Engineer: A phenylalanine on one of the target's helices lies against several binder side chains at once. The target is a PIN family toxin from an Acidobacteriota toxin-antitoxin system, with this sequence: MAEPIKIVIDTNVLVAAFRSSRGAANRLLMDIDDPQFEVAVSIPLLFEYEEVLKRPEMCEFISHKEVDTAIEDIRSIARKYEIFFLWRILASDPDDAFILELAVRSKAEYIITYNPKDFASAASFDIKLISPRDFLDLIKQK

The starting design is a 75-residue minibinder: DPVEELVDIVSNSDDLAEAYKKNKEAFDYLLDELKKEGISPEEFAKVLQKYIKKGEISAKKAFYLALLYIHKLEQ

Predicted starting complex, target first:
């Protein structure tokens, strides 16, 4: 049996998924239960997803109720990991810190992101950076 | 002191991934010393916080070291 590809989804990908129904980010979210890959989450990542998607500028794309449903769908499918919260101890920028920490903790193969420069150190931990489009193309050929 | 040596290596570099690659054997040895002593990632981060407060390492570099340790522990 082939093992699923372990991934972490950066928050900007979820934002893009709800801002446009016609893009790769939306398709990734629609296919989030695909057995070819396994999404990793942590409690702080789920809170960030909720907080960002519920911002006033997101209201024209998704209601708070629809955010609640989306977060619950992700939680039910994804594998949850505990992290050490290094960003609190070290006073680091939480947007990059806990996503990278989760990826290291989960042994993720990819971080799915539109801003790979935010994760420039990922290669030191054997983590690859990939866009939603390129990731969908990668699993399509398997 | 393994922590002090790790801090010295990264404090002199603007490219953390390159510093790690260039000094991989030293990093592996020093991180193994922390592992042998049973230092948790939280304890290591708290020690690194002291170096941040003294201005000897940035929070970004300290975070990188803590992640290397977690990565080492997970292998």

How do they meet?

Analyst: That phenylalanine is F125. Binder helix 4 runs across it and target L86, L100 and V104, while helix 3 covers target F84, I89 and L90. Every residue we discuss numbered 84 or higher is the target's, and the rest are the binder's. All structures and binding effects here are computed estimates that only experiments could confirm.

Engineer: In helix 4, A59 grazes target L90 and S92, L67 rests against L100, E101 and F125, and L68 touches F125. What would you expect A59S, L67F and L68Q to do to binding?

Analyst: Probably weaken it greatly, so the start remains our working design. No reliable bound arrangement emerges. Enlarging one leucine while making its neighbour polar may disrupt the cover over F125, but the substitutions can't be judged separately.

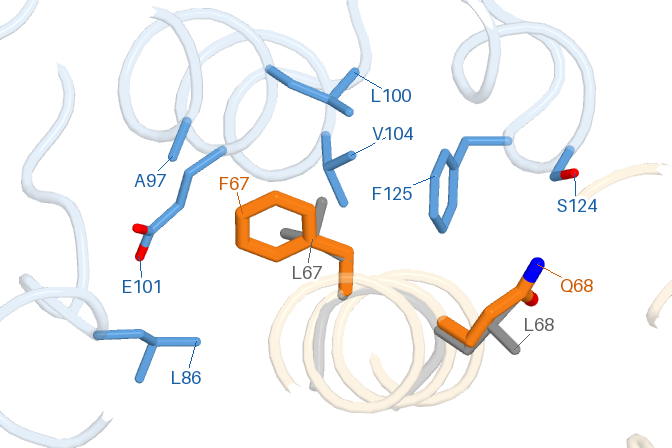
L67F and L68Q near target L100, E101 and F125, with old side chains gray, new ones orange and target residues blue. Dashes in these pictures mark polar contacts in a single prediction; some don't hold up in repeat predictions, and the text doesn't count them.

Engineer: H71, in helix 4, touches target F125 and hydrogen-bonds to D126. Predict the consequence of H71Y for engagement.

Analyst: Stronger engagement is predicted, and this becomes the working design. Tyrosine keeps both contacts and reaches target V104, which binder I70 releases. Its larger ring plausibly covers more nonpolar surface while still offering D126 a polar partner.

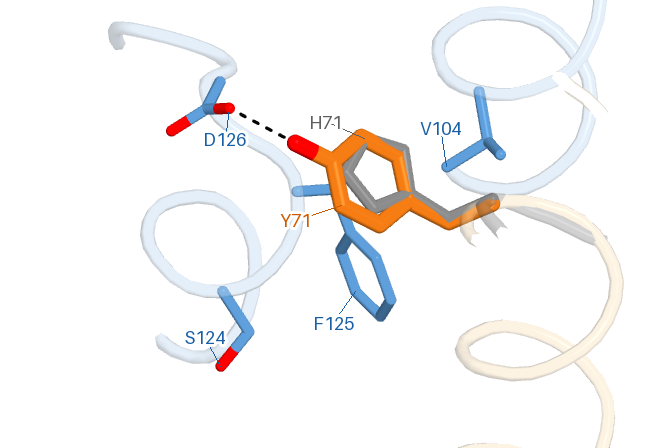
H71Y beside target V104, F125 and D126.

Engineer: K46 in helix 3 brushes target I89. In helix 4, Y64 lies against S121, S124 and F125, hydrogen-bonding to S124, and E74 forms a salt bridge with R105. Are K46H, Y64Q and E74D likely to reinforce the interaction?

Analyst: No, they are predicted to undermine it and are dropped. H46 settles against I89 and D74 keeps the salt bridge, but Q64 only skims S121 and F125. Losing the ring and its S124 bond seems the likeliest cost.

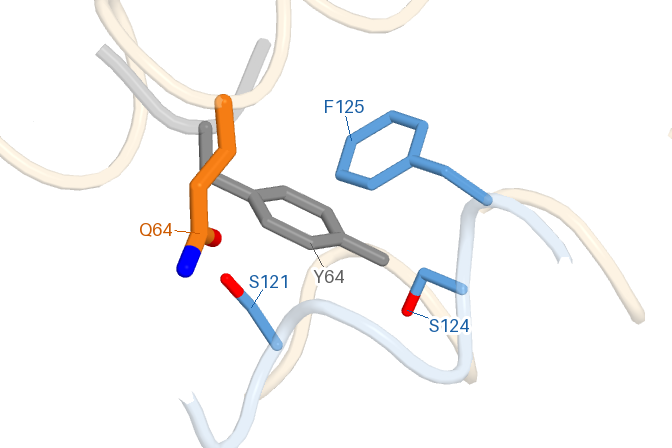
Y64Q beside target S121, S124 and F125.

Engineer: Y64, L67 and L68 all touch target F125, with L67 also against L100, E101 and V104. What do you expect from Y64S, L67E and L68K?

Analyst: Much weaker predicted binding, so nothing carries forward. The variant has no dependable placement on the target. Swapping three large, mostly nonpolar side chains for small or charged ones probably leaves that hydrophobic patch without a partner.

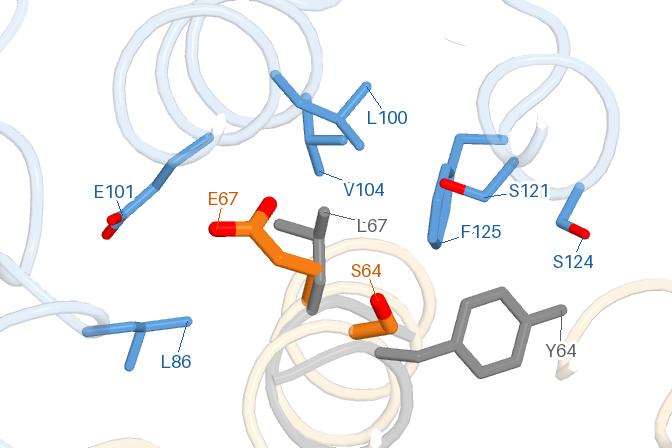
L67E and Y64S, overlaid on the earlier design's pose, near target L100, E101, S124 and F125.

Engineer: A17 in helix 2 grazes target S124, and A66 in helix 4 touches L86. Predict engagement with A17V and A66V.

Analyst: Essentially no change is expected, and the working design stays. V17 meets S121 and V66 still touches L86. Binder I70 trades L86 for V104, and E42 leaves I89, so the added bulk seems to redistribute contacts without improving the fit.

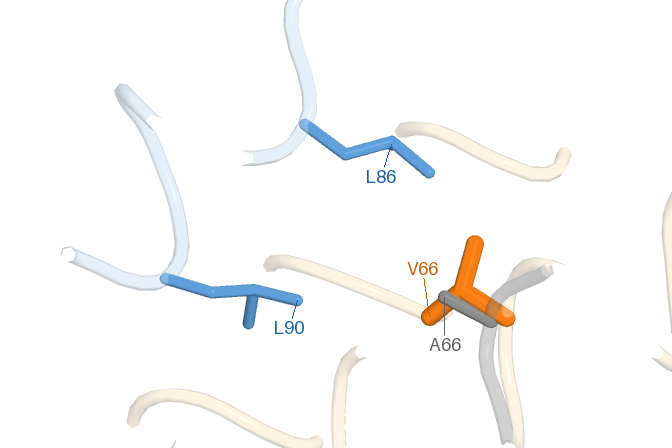
A66V beside target L86 and L90.

Engineer: A17 and Y64 both lie by target S124, with the tyrosine also covering S121 and F125. Are A17H and Y64N likely to reinforce binding?

Analyst: No, the prediction is weaker binding, and neither is kept. H17 hydrogen-bonds to S124 and N64 to S121, but position 64 loses F125. New hydrogen bonds must compete with water and may not repay the lost aromatic packing.

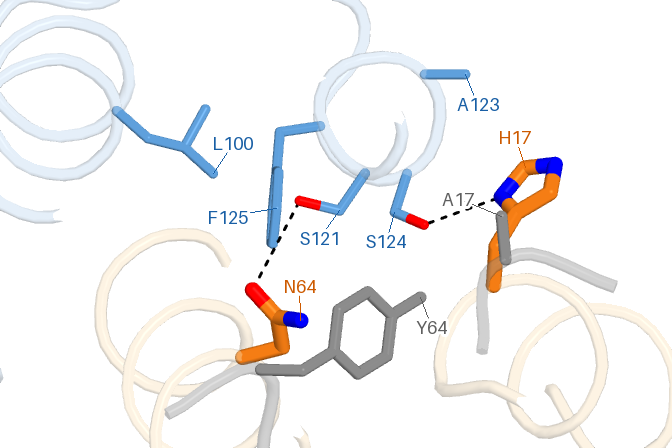
Y64N and A17H near target S121, S124 and F125.

Engineer: Q49 in helix 3 hydrogen-bonds to the backbone of target I89, and A17 just reaches S124. What would you expect of A17P with Q49R?

Analyst: I'd expect stronger binding, and both join the working design. P17 rests on S121, while R49 exchanges the backbone bond for contact with L90 and A91. Proline may steady its part of helix 2, and arginine's long stem may add cover, but neither is tested alone.

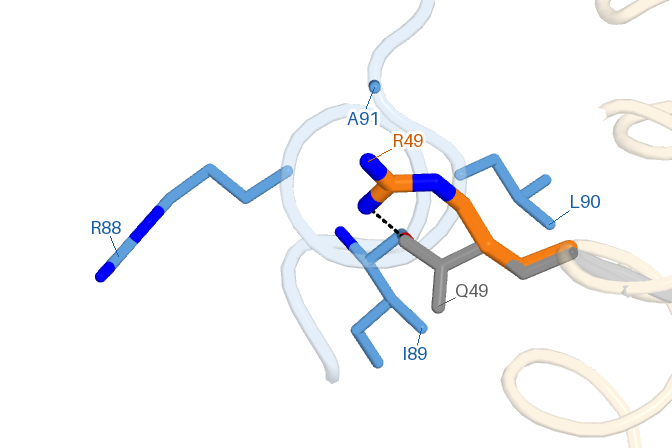
Q49R beside target I89, L90 and A91.

Engineer: E25 in helix 2 has no lasting target contact. E74 pairs with target R105 and makes a backbone hydrogen bond to K107. Predict the consequence of E25K and E74Q.

Analyst: Engagement is predicted to strengthen, so both carry forward. Q74 gives up the salt bridge, bonds to the V104 backbone and lies against K107, keeping that bond too. Binder R49 loses its packing, and I70 leaves R105. A neutral amide may suit this edge, or the less negative overall charge may help; the contacts don't settle it.

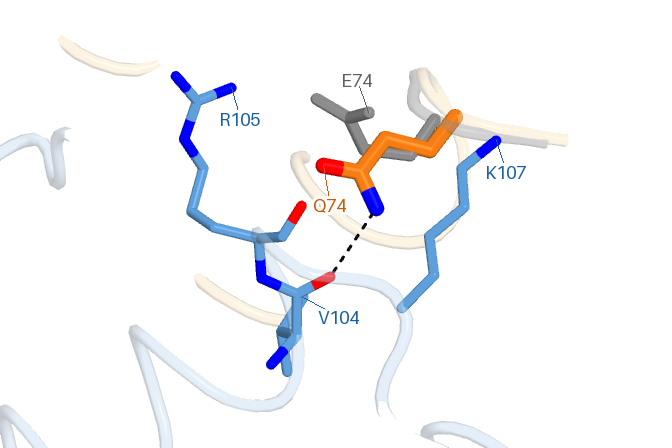
E74Q beside target V104, R105 and K107.

Engineer: K46 skims target I89, and A59 now sits against S92. Is the interaction likely to be reinforced by K46M and A59Y?

Analyst: No, it is expected to weaken, and the variant is set aside. M46 still hardly reaches I89, while Y59 spreads over W87, L90, S92 and P94. Those extra contacts don't explain the decline, though accommodating so large a ring could carry a cost.

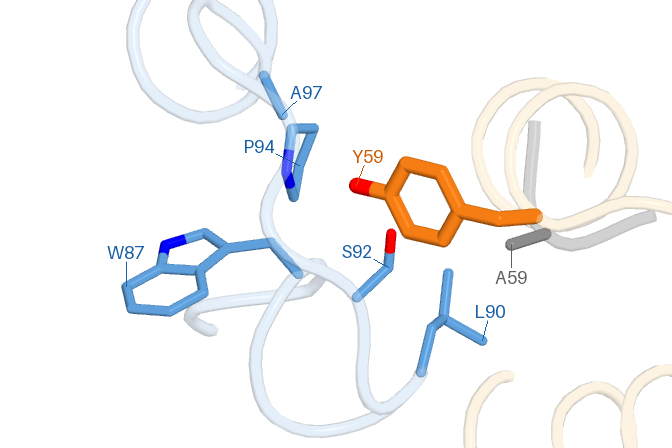
A59Y among target W87, L90, S92 and P94.

Engineer: Given that glancing contact between K46 and target I89, what should K46R alone do, if anything?

Analyst: Probably nothing: computed binding is about the same, and the working design stays. Arginine also only brushes I89, as one might expect when one long, positive side chain replaces another at the rim.

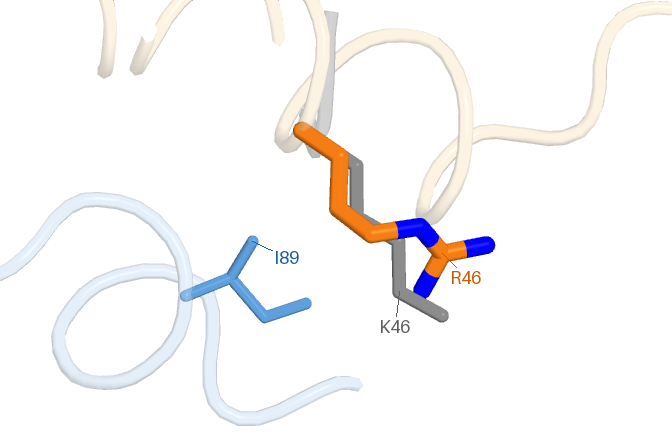
K46R beside target I89.

Engineer: P17 touches target S121, and A45 in helix 3 sits against I89 and L90. Predict engagement after P17W and A45I.

Analyst: Far weaker in the prediction, so both are discarded. W17 moves to A123 and S124, and I45 adds L86, but binder E42 loses I89 and F63 loses L90. Extra bulk at either position may wedge the surfaces apart.

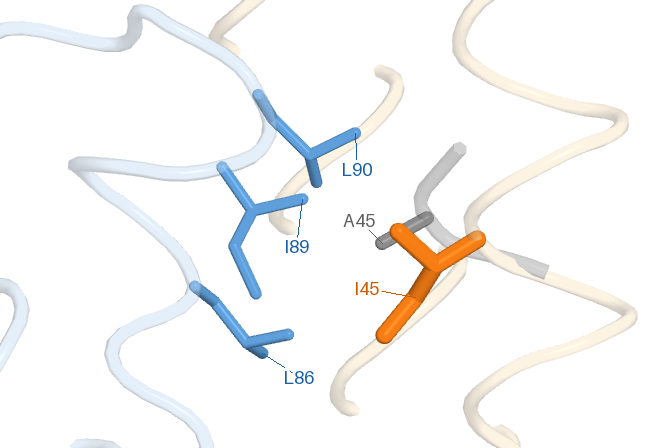
A45I beside target L86, I89 and L90.

Engineer: A66 contacts target L86, and L68 contacts F125. Are A66N and L68R likely to reinforce the interaction?

Analyst: No, modelled binding weakens, and neither stays. Both keep their partners, and R68 adds a bond to the S124 backbone, yet binder L67 and I70 leave L86 and Y64 loses its packing against S124. Polar groups probably fit poorly beside these hydrophobic target residues.

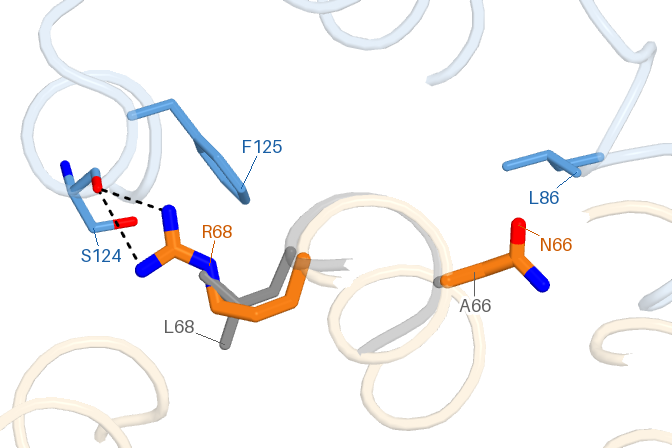
L68R and A66N near target L86, S124 and F125.

Engineer: Y71 lies on target F125 and hydrogen-bonds to D126. What would you expect Y71L to do?

Analyst: I'd expect it to weaken binding greatly, so tyrosine stays. Leucine touches F125 but cannot make the D126 bond, and binder P17 and L67 lose S121 and L86 respectively. This single substitution suggests that the position needs a ring with a polar group, which histidine and tyrosine both supply.

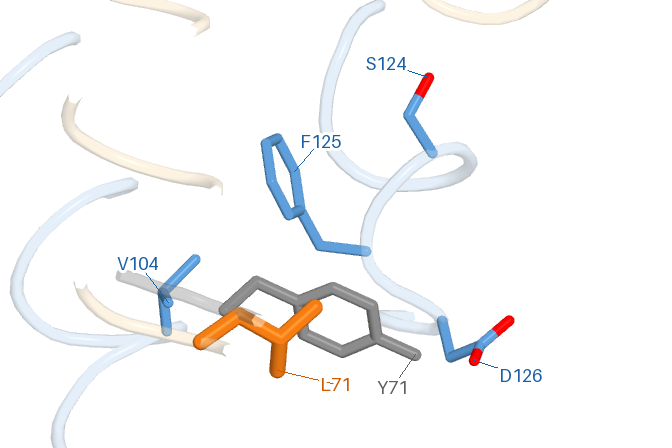
Y71L beside target V104, F125 and D126.

Engineer: A62 in helix 4 rests on target L90, while K46 grazes I89. Predict the consequence of K46I and A62K.

Analyst: Far weaker engagement is predicted, and the working design is unchanged. There is no trustworthy complex to read contacts from. I suspect the long, charged lysine cannot fit where alanine meets L90, though K46I may contribute.

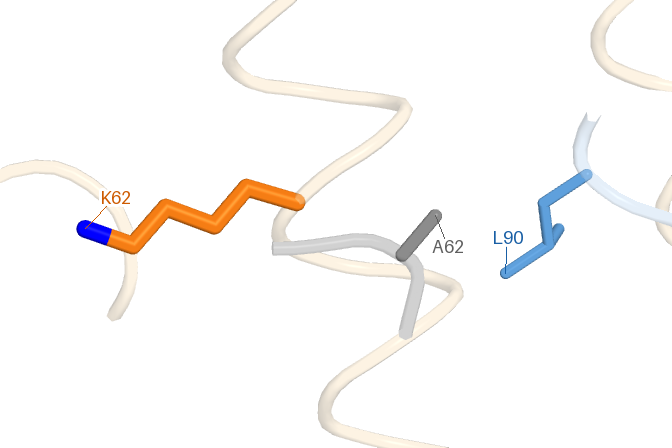
A62K, overlaid on the earlier design's pose, beside target L90.

Engineer: E42 in helix 3 touches target F84 and I89. L67 now spans L86, L100, E101, V104 and F125, and L68 touches F125. Are E42K, L67F and L68I likely to reinforce binding?

Analyst: No, they are expected to undermine it and are left out. K42 keeps its partners, F67 trades V104 for A97, and I68 adds S124. Binder A66 and I70 both lose L86, so the bigger ring may displace helix 4, although its effect isn't isolated.

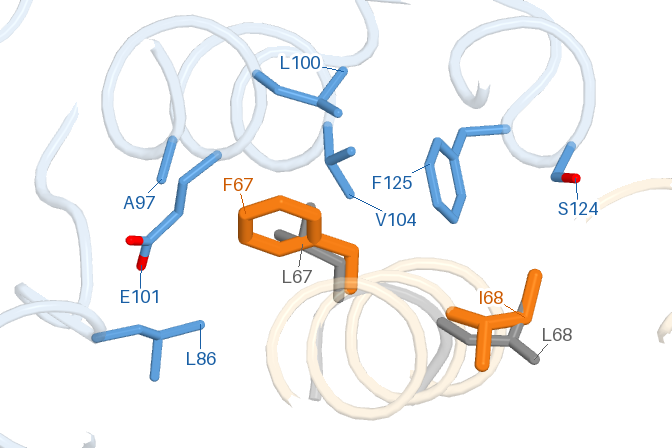
L67F and L68I near target A97, L100, V104 and F125.

Engineer: E18 in helix 2 makes no stable target contact, E42 lies on F84 and I89, and K46 skims I89. What do you expect from E18A, E42I and K46R?

Analyst: Stronger predicted binding, and all three enter the working design. The contacts stay the same, but isoleucine plausibly suits hydrophobic F84 and I89 better than glutamate does. K46R alone makes little difference, which points toward E42I, E18A or their shared removal of negative charge.

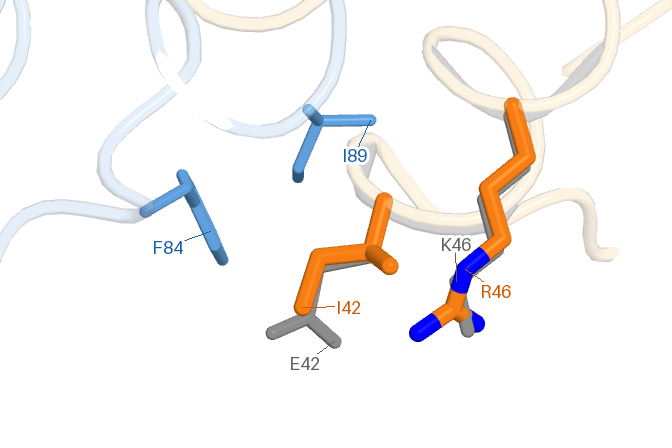
E42I and K46R beside target F84 and I89.

Engineer: A45 touches target I89 and L90, while I70 in helix 4 reaches F84, L86, V104 and R105. Predict engagement with A45H and I70V.

Analyst: It is expected to fall sharply, so neither is adopted. H45 trades L90 for L86, V70 retains only F84, and binder I42, I52 and A59 each lose contact. Crowding at 45 and a gap at 70 could both contribute.

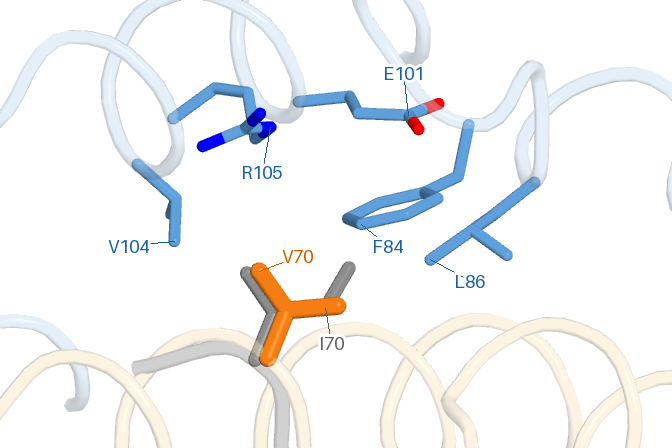
I70V among target F84, L86, V104 and R105.

Engineer: With A45 against target I89 and L90, and Y64 against S121, S124 and F125, are A45V and Y64L likely to reinforce the interaction?

Analyst: No, they are predicted to undermine it severely and are dropped. V45 keeps its partners, but L64 holds only S121. Binder I42 loses I89, F63 loses L90 and A66 loses L86. Leucine probably cannot replace the tyrosine's ring and hydroxyl, and even valine may crowd position 45.

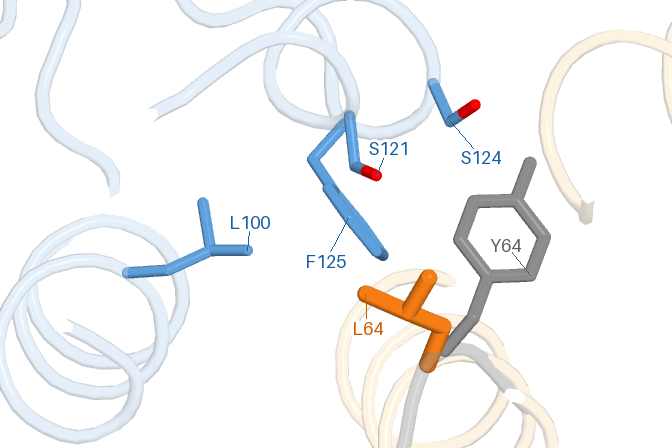
Y64L beside target S121, S124 and F125.

Engineer: Neither L16 in helix 2 nor K72 in helix 4 consistently touches the target. What would you expect of L16P and K72Y?

Analyst: About the same predicted binding, so the working design stands. Neither new side chain finds a lasting target contact, probably because both lie outside the interface.

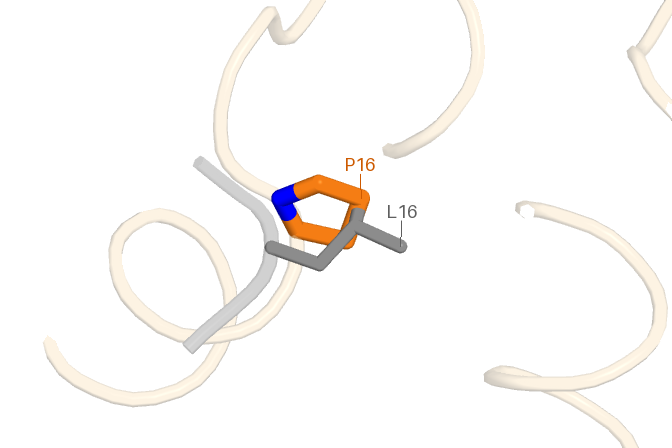
L16P, with no target residue close enough to be drawn.

Engineer: Which design comes out best overall?

Analyst: The one carrying A17P, E18A, E25K, E42I, K46R, Q49R, H71Y and E74Q. It is predicted to bind far better than the start, with a confidently modelled interface. Its sequence is: DPVEELVDIVSNSDDLPAAYKKNKKAFDYLLDELKKEGISPIEFARVLRKYIKKGEISAKKAFYLALLYIYKLQQ

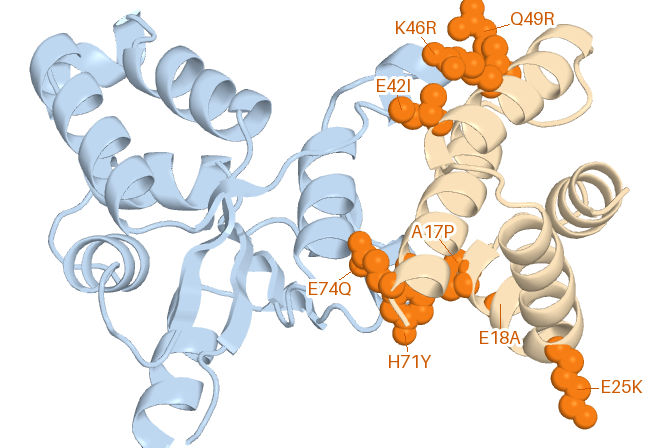
The final complex, with the target pale blue, the binder pale orange and side chains that differ from the start as orange spheres.

Engineer: So what does this target want from a binder?

Analyst: The predictions favor a hydrophobic face on helix 4, with L67 and L68 against target F125, F63 over L86 and L90, and I70 spanning F84 to V104. Tyrosines at binder positions 64 and 71 combine packing against F125 with hydrogen bonds to S124 and D126. At the edges, the favored designs have isoleucine at 42, proline at 17, arginine at 49 and glutamine at 74, though each arrives with other substitutions.

They also favor keeping alanine at binder positions 45, 59 and 62, near target I89, L90 and S92. The changes to avoid appear to be adding bulk there, enlarging L67, putting polar side chains at 66 to 68, and removing either tyrosine's ring, even when the replacement offers new contacts.